# Nanobody contacts on a Brevundimonas DUF2442 protein

Target, a DUF2442 domain-containing protein from unclassified Brevundimonas: MTEIRMVEARRVRALDGYRLEIVFDDDTVGVIDLTDFVGLGEVTEPLRDPAYFRRVFVEMGTPTWPNGCNIDPINAQMTMREAGTLRAVSAAV

Starting nanobody (VHH): QVQLQESGGGLVQPGGSLRLSCAASGSIEGIDVLGWYRQAPGKQRELVAAILRRIMSYYADSVKGRFTISRDNAKNTVYLQMNSLKPEDTAVYYCTALSVEENEDYWGQGTQVTVSS

Predicted structure:
């Protein structure tokens, strides 16, 4: 049985190059690169515009864009953990 | 090639729940977008929810917080959990799969969901 950490995003910030910095409610932080996602279809098309990409916000613990696209915080953190890029907030300088 | 078959539709009272299932004939591991569309009588077809690869999702405003899309790769199945159903959710629900590499857009035949008191 796979252990699932039930986490929510506390904060999100758009970085250059279609990247997001996400701070989770378990006091971890990581960066995820969404370059491969912005071309997947009509719902991701607005994300190609850097000004629109920066409009990401946290809604009910989930990084979200105004059109309804969102990032699953559990899978995002799991991906960051598997890649070795997830860090404790005190180490995120 | 992927063939999709929906099930789990039916008649339910307002406030009730349903889980739709979509069985795929082939692996969904390489599919870029898995989604559910719905079409009510006299209305345009609308995207309700989608999973993009593994990390990104989409939910229409009208279902946000009530519906959850998920996938089980071992069973080659996509699910739509529908809670707190409203009469406005009455529609035929279609499972879809998009492969960008193959430039293919696969559709199921649809399953009817009716929410009425």
């Amino acid at each position: 049985m796979t252990e699932i950490r039930m986490v929510e995003a506390r904060r999100v910030r758009a970085l250059d190059g279609y990247r997001l910095e996400i701070v989770f409610d378990d006091d971890t932080v990581g960066v995820i690169d969404l370059t491969d996602f912005v071309g997947l279809g009509e719902v991701t098309e607005p994300l190609r515009d850097p000004a629109y990409f920066r409009r990401v916000f946290v809604e009910m613990g989930t990084p979200t864009w105004p059109n309804g696209c969102n990032i699953d915080p559990i899978n995002a953190q799991m991906t960051m953990r598997e890649a070795g890029t997830l860090r404790a907030v005190s180490a995120a300088v | 090639q992927v063939q999709l078959q929906e099930s789990g539709g039916g008649l339910v009272q307002p406030g009730g729940s349903l889980r739709l299932s979509c069985a795929a004939s082939g692996s969904i591991e390489g599919i870029d977008v898995l989604g559910w569309y719905r079409q009510a009588p006299g209305k345009q077809r609308e995207l309700v929810a989608a999973i993009l690869r593994r990390i990104m999702s989409y939910y229409a405003d009208s279902v946000k917080g009530r519906f959850t899309i998920s996938r089980d790769n071992a069973k080659n199945t996509v699910y739509l959990q529908m809670n707190s159903l409203k009469p406005e959710d009455t529609a035929v629900y279609y499972c879809t799969a998009l492969s960008v590499e193959e430039n293919e857009d696969y559709w199921g035949q649809g399953t009817q969901v009716t929410v009425s008191s």

The site combined a hydrophobic surface, including the target's Ile32, Phe37, Leu40, Val43 and Ile71, with a strand from Gly68 to Ile71 and the helix carrying Asn75. The starting nanobody met it mostly through CDR2. Numbering is sequential along each chain rather than by an antibody scheme.

All structures and binding effects here were computed, not measured in a laboratory. Each trial edited the baseline, the best design up to that point, and was compared with it.

## The CDR2 tip and neighbouring loops

In the presence of I55W, predicted binding appeared diminished. The binder's Ile55 in CDR2 had rested against the target's Ile32, Phe37, Ile71 and Thr79, with a backbone hydrogen bond to Asp72. Tryptophan gave no reliable pose, perhaps because its ring was too large for this pocket.

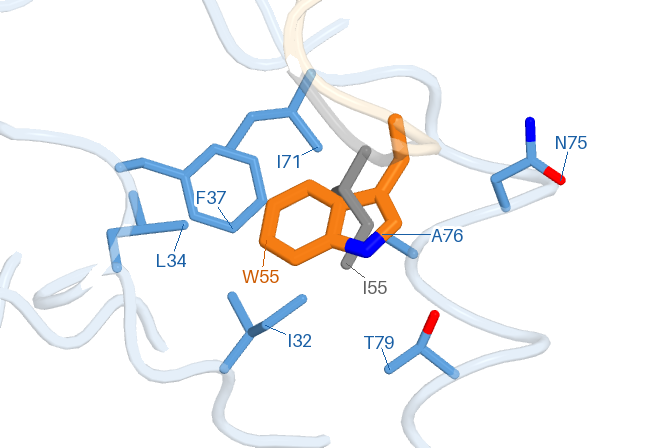
I55W near the target's Ile32, Phe37 and Ile71, with the old side chain gray, the new one orange and target residues blue. In every panel, a dashed line is a polar contact in that particular model; the text follows the consensus of the predictions, so the two can differ.

With L98Y in place, computed binding stayed level. Leucine and tyrosine at this CDR3 position both only grazed the target's Leu40, so there was probably little to gain or lose.

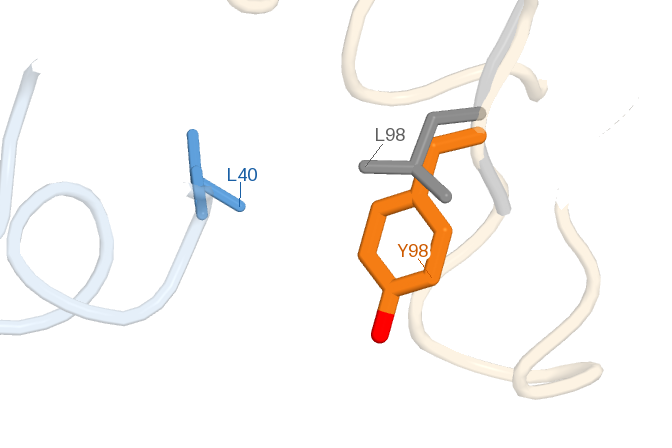
L98Y beside the target's Leu40.

Variant R54P had lower predicted affinity than the baseline. The binder's Arg54 in CDR2 had formed a backbone hydrogen bond to the target's Asn75, whereas proline merely brushed Asp72 and Asn75. Proline lacks an amide hydrogen and restricts the backbone, either of which could have cost that bond.

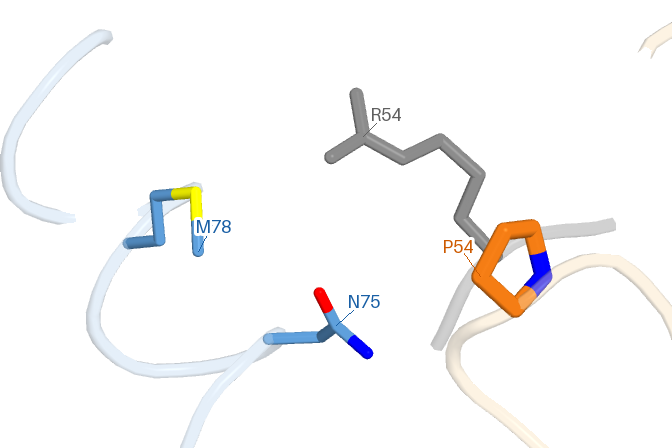
R54P beside the target's Asn75 and Met78.

In the presence of R54A, modelled binding appeared unaffected. Alanine kept the bond to the target's Asn75, suggesting that the backbone mattered more than the side chain in this baseline.

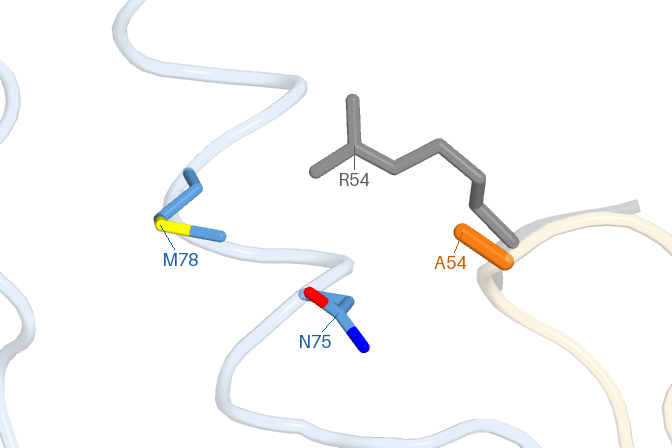
R54A with the target's Asn75 and Met78.

With D32M in place, predicted binding held steady. The binder's Asp32 in CDR1 had lain against the target's Leu40, and methionine also reached Asp36 and Phe37. Other contacts shifted both ways: the binder's Leu52 gained the target's Phe37, for example, while Arg53 lost Leu40. These changes may have cancelled out.

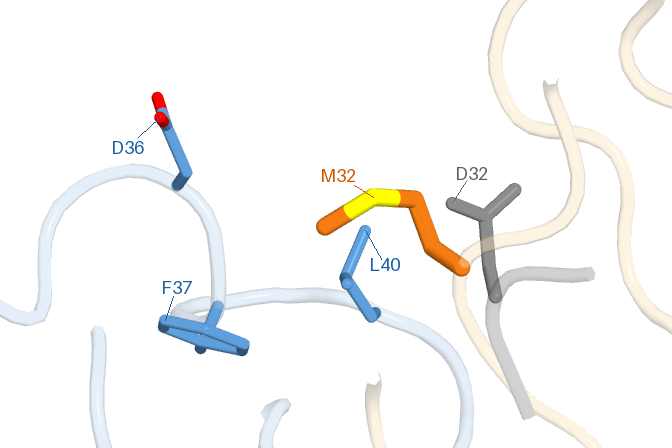
D32M near the target's Asp36, Phe37 and Leu40.

For variant I55N, predicted affinity was far lower, and no dependable pose emerged. Asparagine is close to isoleucine in size but polar, so it probably suited the target's Ile32, Phe37 and Ile71 poorly. The starting design remained the baseline.

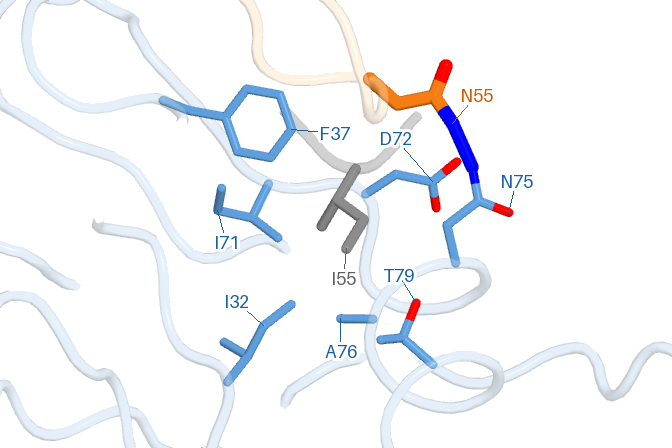
I55N among the target's Ile32, Phe37, Ile71 and Asp72.

## The surface around target Leu40 and Val43

In the presence of L52F, predicted binding appeared enhanced. Phenylalanine at this CDR2 position kept leucine's contacts with the target's Leu40 and Val43 and added Thr44, although the binder's Asp32 eased away from Leu40. The broader ring likely covered this mostly nonpolar patch more fully. L52F joined the baseline.

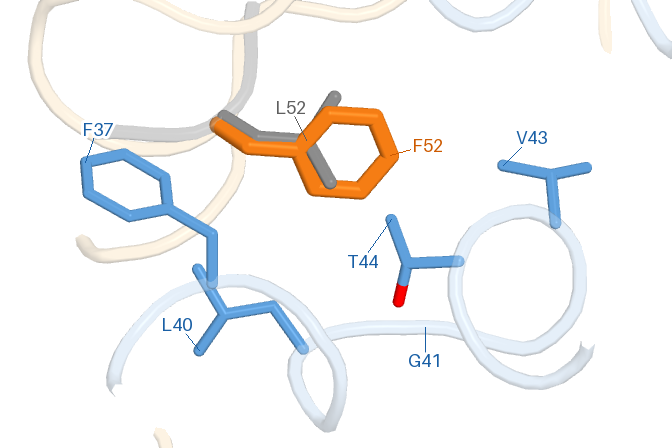
L52F beside the target's Leu40, Val43 and Thr44.

With R53W in place, computed binding fell sharply. The binder's Arg53 in CDR2 had leaned on the target's Phe37 and Leu40, but the tryptophan variant could not be placed with confidence. A rigid ring may have been unable to follow the path of arginine's long, flexible chain.

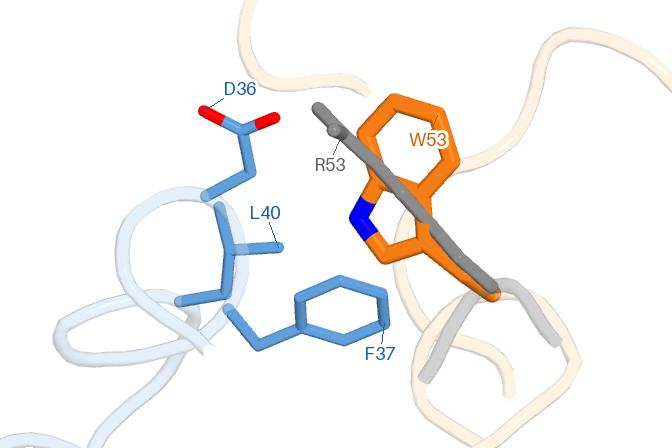
R53W near the target's Asp36, Phe37 and Leu40.

Variant F52Q had much lower predicted affinity than the baseline and no trustworthy pose. A polar amide replaced the ring that had covered the target's Leu40, Val43 and Thr44. Together with the leucine result, this suggested a need for a sizeable hydrophobic side chain.

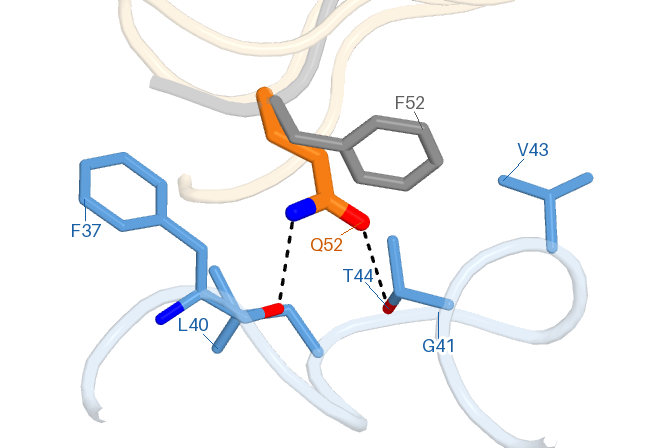
F52Q beside the target's Leu40, Val43 and Thr44.

In the presence of D32A, modelled binding appeared diminished. Alanine sat against the target's Leu40, which aspartate now only skimmed, but the binder's Arg53 lost its contact with Leu40. That loss had also accompanied the neutral D32M edit, so it did not explain the decline by itself.

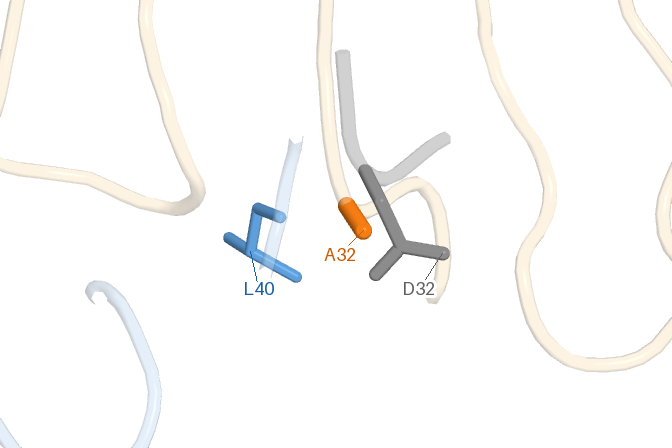
D32A next to the target's Leu40.

With V33I in place, predicted binding stayed about level. The binder's Val33 in CDR1 had pressed on the target's Leu40, whereas isoleucine lightly touched Leu40 and Gly41. The binder's Asp32 regained Leu40 and its Tyr58 lost the target's Cys69, an apparently even trade.

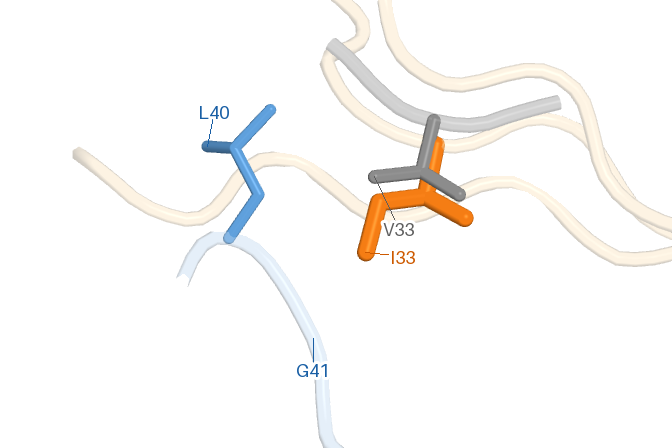
V33I near the target's Leu40 and Gly41.

For variant Y58S, computed affinity was far lower, with no convincing pose. The binder's Tyr58 in CDR2 had spanned the target's Val43, Gly68 and Cys69. Serine kept a hydroxyl but was presumably too short to bridge helix and strand as the ring had.

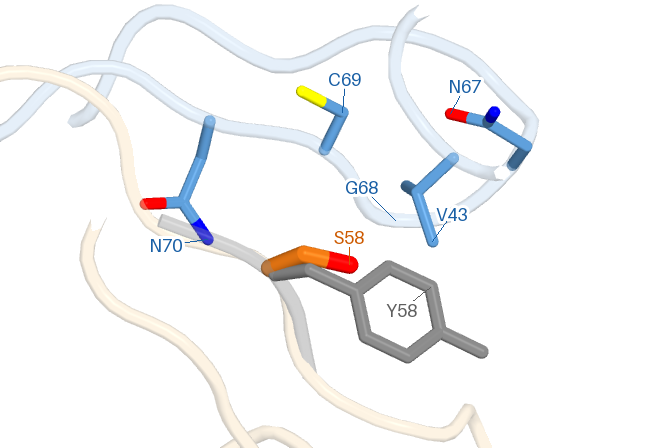
Y58S near the target's Val43, Gly68 and Cys69.

In the presence of R53T, predicted binding appeared greatly diminished. Threonine still met the target's Phe37 but no longer reached Leu40, and the binder's Ser57 lost a hydrogen bond to Asn70. With tryptophan also disfavored, position 53 seemed to need both length and flexibility. The baseline still carried only L52F.

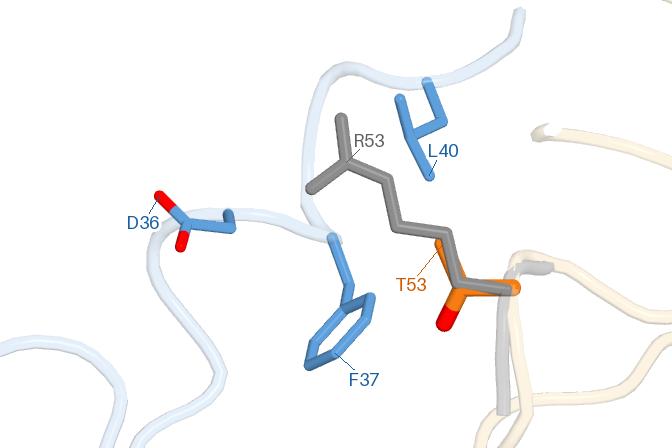
R53T with the target's Asp36, Phe37 and Leu40.

## The strand at target Gly68 and Asn70

With S57N in place, predicted binding rose. Serine and asparagine at this CDR2 position both paired backbone to backbone with the target's Asn70. Serine's additional backbone hydrogen bond gave way to a side-chain bond with the same residue, which the longer amide may have been better placed to make. S57N was carried forward.

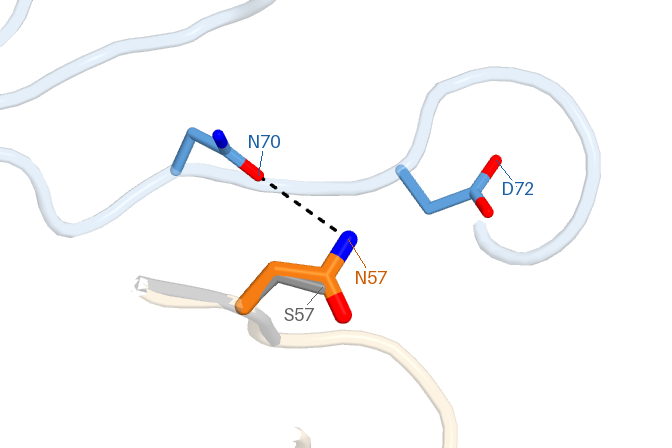
S57N beside the target's Asn70 and Asp72.

Variant Y59I had higher predicted affinity than the baseline and was also kept. Both residues at this CDR2 position made a backbone hydrogen bond with the target's Gly68, and the binder's Asn57 lost its side-chain bond to Asn70, so the contacts did not explain the gain. Isoleucine's preference for extended backbones may have steadied the strand pairing.

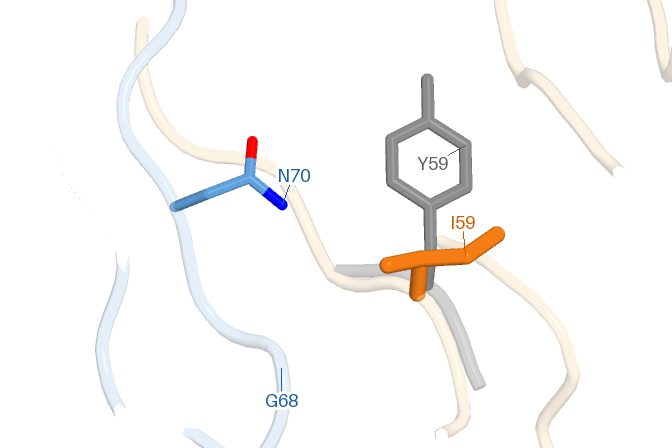
Y59I near the target's Gly68 and Asn70.

## The CDR2 tip against the helix at target Asn75

In the presence of R54F, computed binding appeared diminished. In this baseline, the binder's Arg54 also lay along the target's Asn75 and Met78 and formed a salt bridge with Glu82. Phenylalanine preserved that packing and the backbone bond to Asn75, pointing to the lost charge pair as the likely cost. Alanine had been tolerated earlier, in a baseline without that bridge.

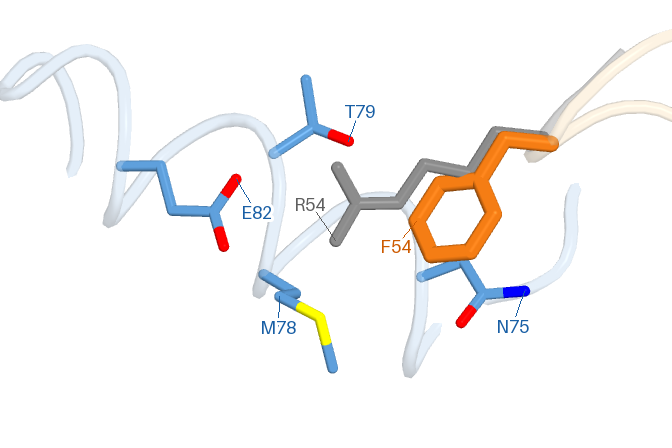
R54F beside the target's Asn75, Met78 and Glu82.

With I55L in place, modelled binding fell. Leucine kept the backbone bond to the target's Asp72 and contacts with Ile32, Phe37 and Asn75, but exchanged Leu34 for Ile71 and Ala76. The binder's Arg54, Met56 and Tyr58 lost packing against the target's Asn75, Leu34 and Cys69, respectively. The pocket seemed sensitive to branching as well as size and polarity.

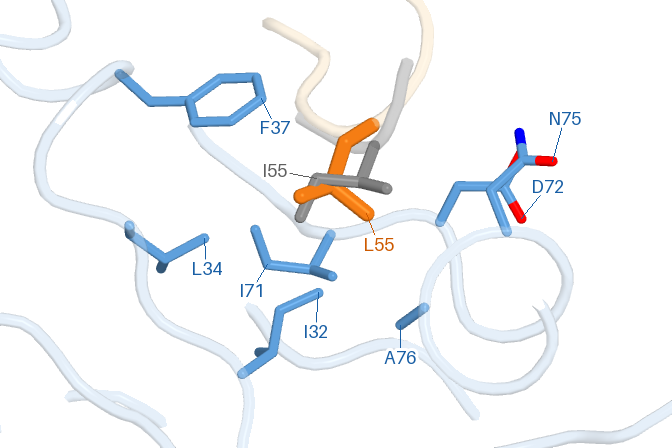
I55L among the target's Ile32, Leu34, Phe37, Ile71 and Ala76.

For variant R54L, predicted affinity was lower. Leucine held on to the target's Asn75 but lost Met78 and the Glu82 salt bridge. New contacts from the binder's Asp32 and Val100 to the target's Leu40 apparently did not compensate, and the baseline stayed unchanged.

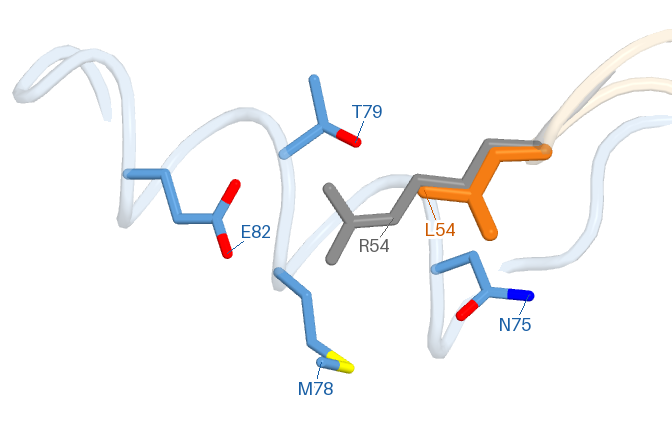
R54L near the target's Asn75, Met78 and Glu82.

## The resulting complex

The best design carried L52F, S57N and Y59I. Its predicted binding was far better than that of the start, and its interface was modelled with confidence.

Final sequence: QVQLQESGGGLVQPGGSLRLSCAASGSIEGIDVLGWYRQAPGKQRELVAAIFRRIMNYIADSVKGRFTISRDNAKNTVYLQMNSLKPEDTAVYYCTALSVEENEDYWGQGTQVTVSS

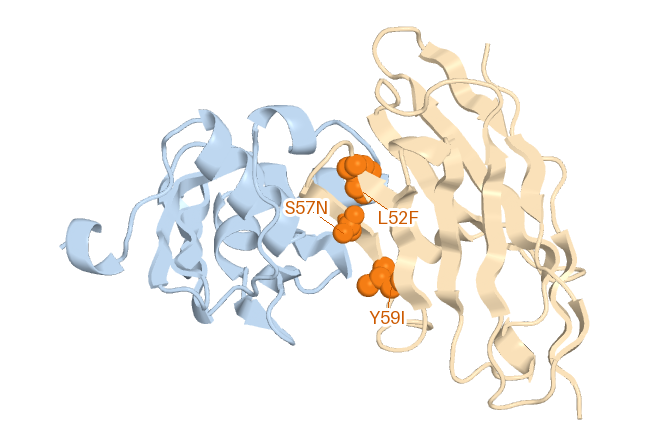
The whole final complex, with the target pale blue, the binder pale orange and the side chains that differ from the start as orange spheres.

## What this target wants

The predictions favored an interface carried by binder positions 52 to 59 in CDR2. They preferred phenylalanine at 52 over the target's Leu40, Val43 and Thr44, isoleucine at 55 in the pocket beside Ile32 and Phe37, and tyrosine at 58 across Val43 and Cys69. Arginine was favored at 53, probably for its flexible reach, and at 54, where it could pair with the target's Glu82. Along the strand, asparagine at 57 and isoleucine at 59 were preferred, with backbone bonds to the target's Asn70 and Gly68.

The binder's Met56 on the hydrophobic surface, framework Leu47 on the target's Val43, and framework Lys64 paired with the target's Glu59 were also part of the interface but were never varied.

The predictions disfavored glutamine at 52, tryptophan or threonine at 53, proline or large hydrophobic residues at 54, every replacement tried at 55, serine at 58 and alanine at 32. None of the edits tried in CDR1 or CDR3 improved predicted binding.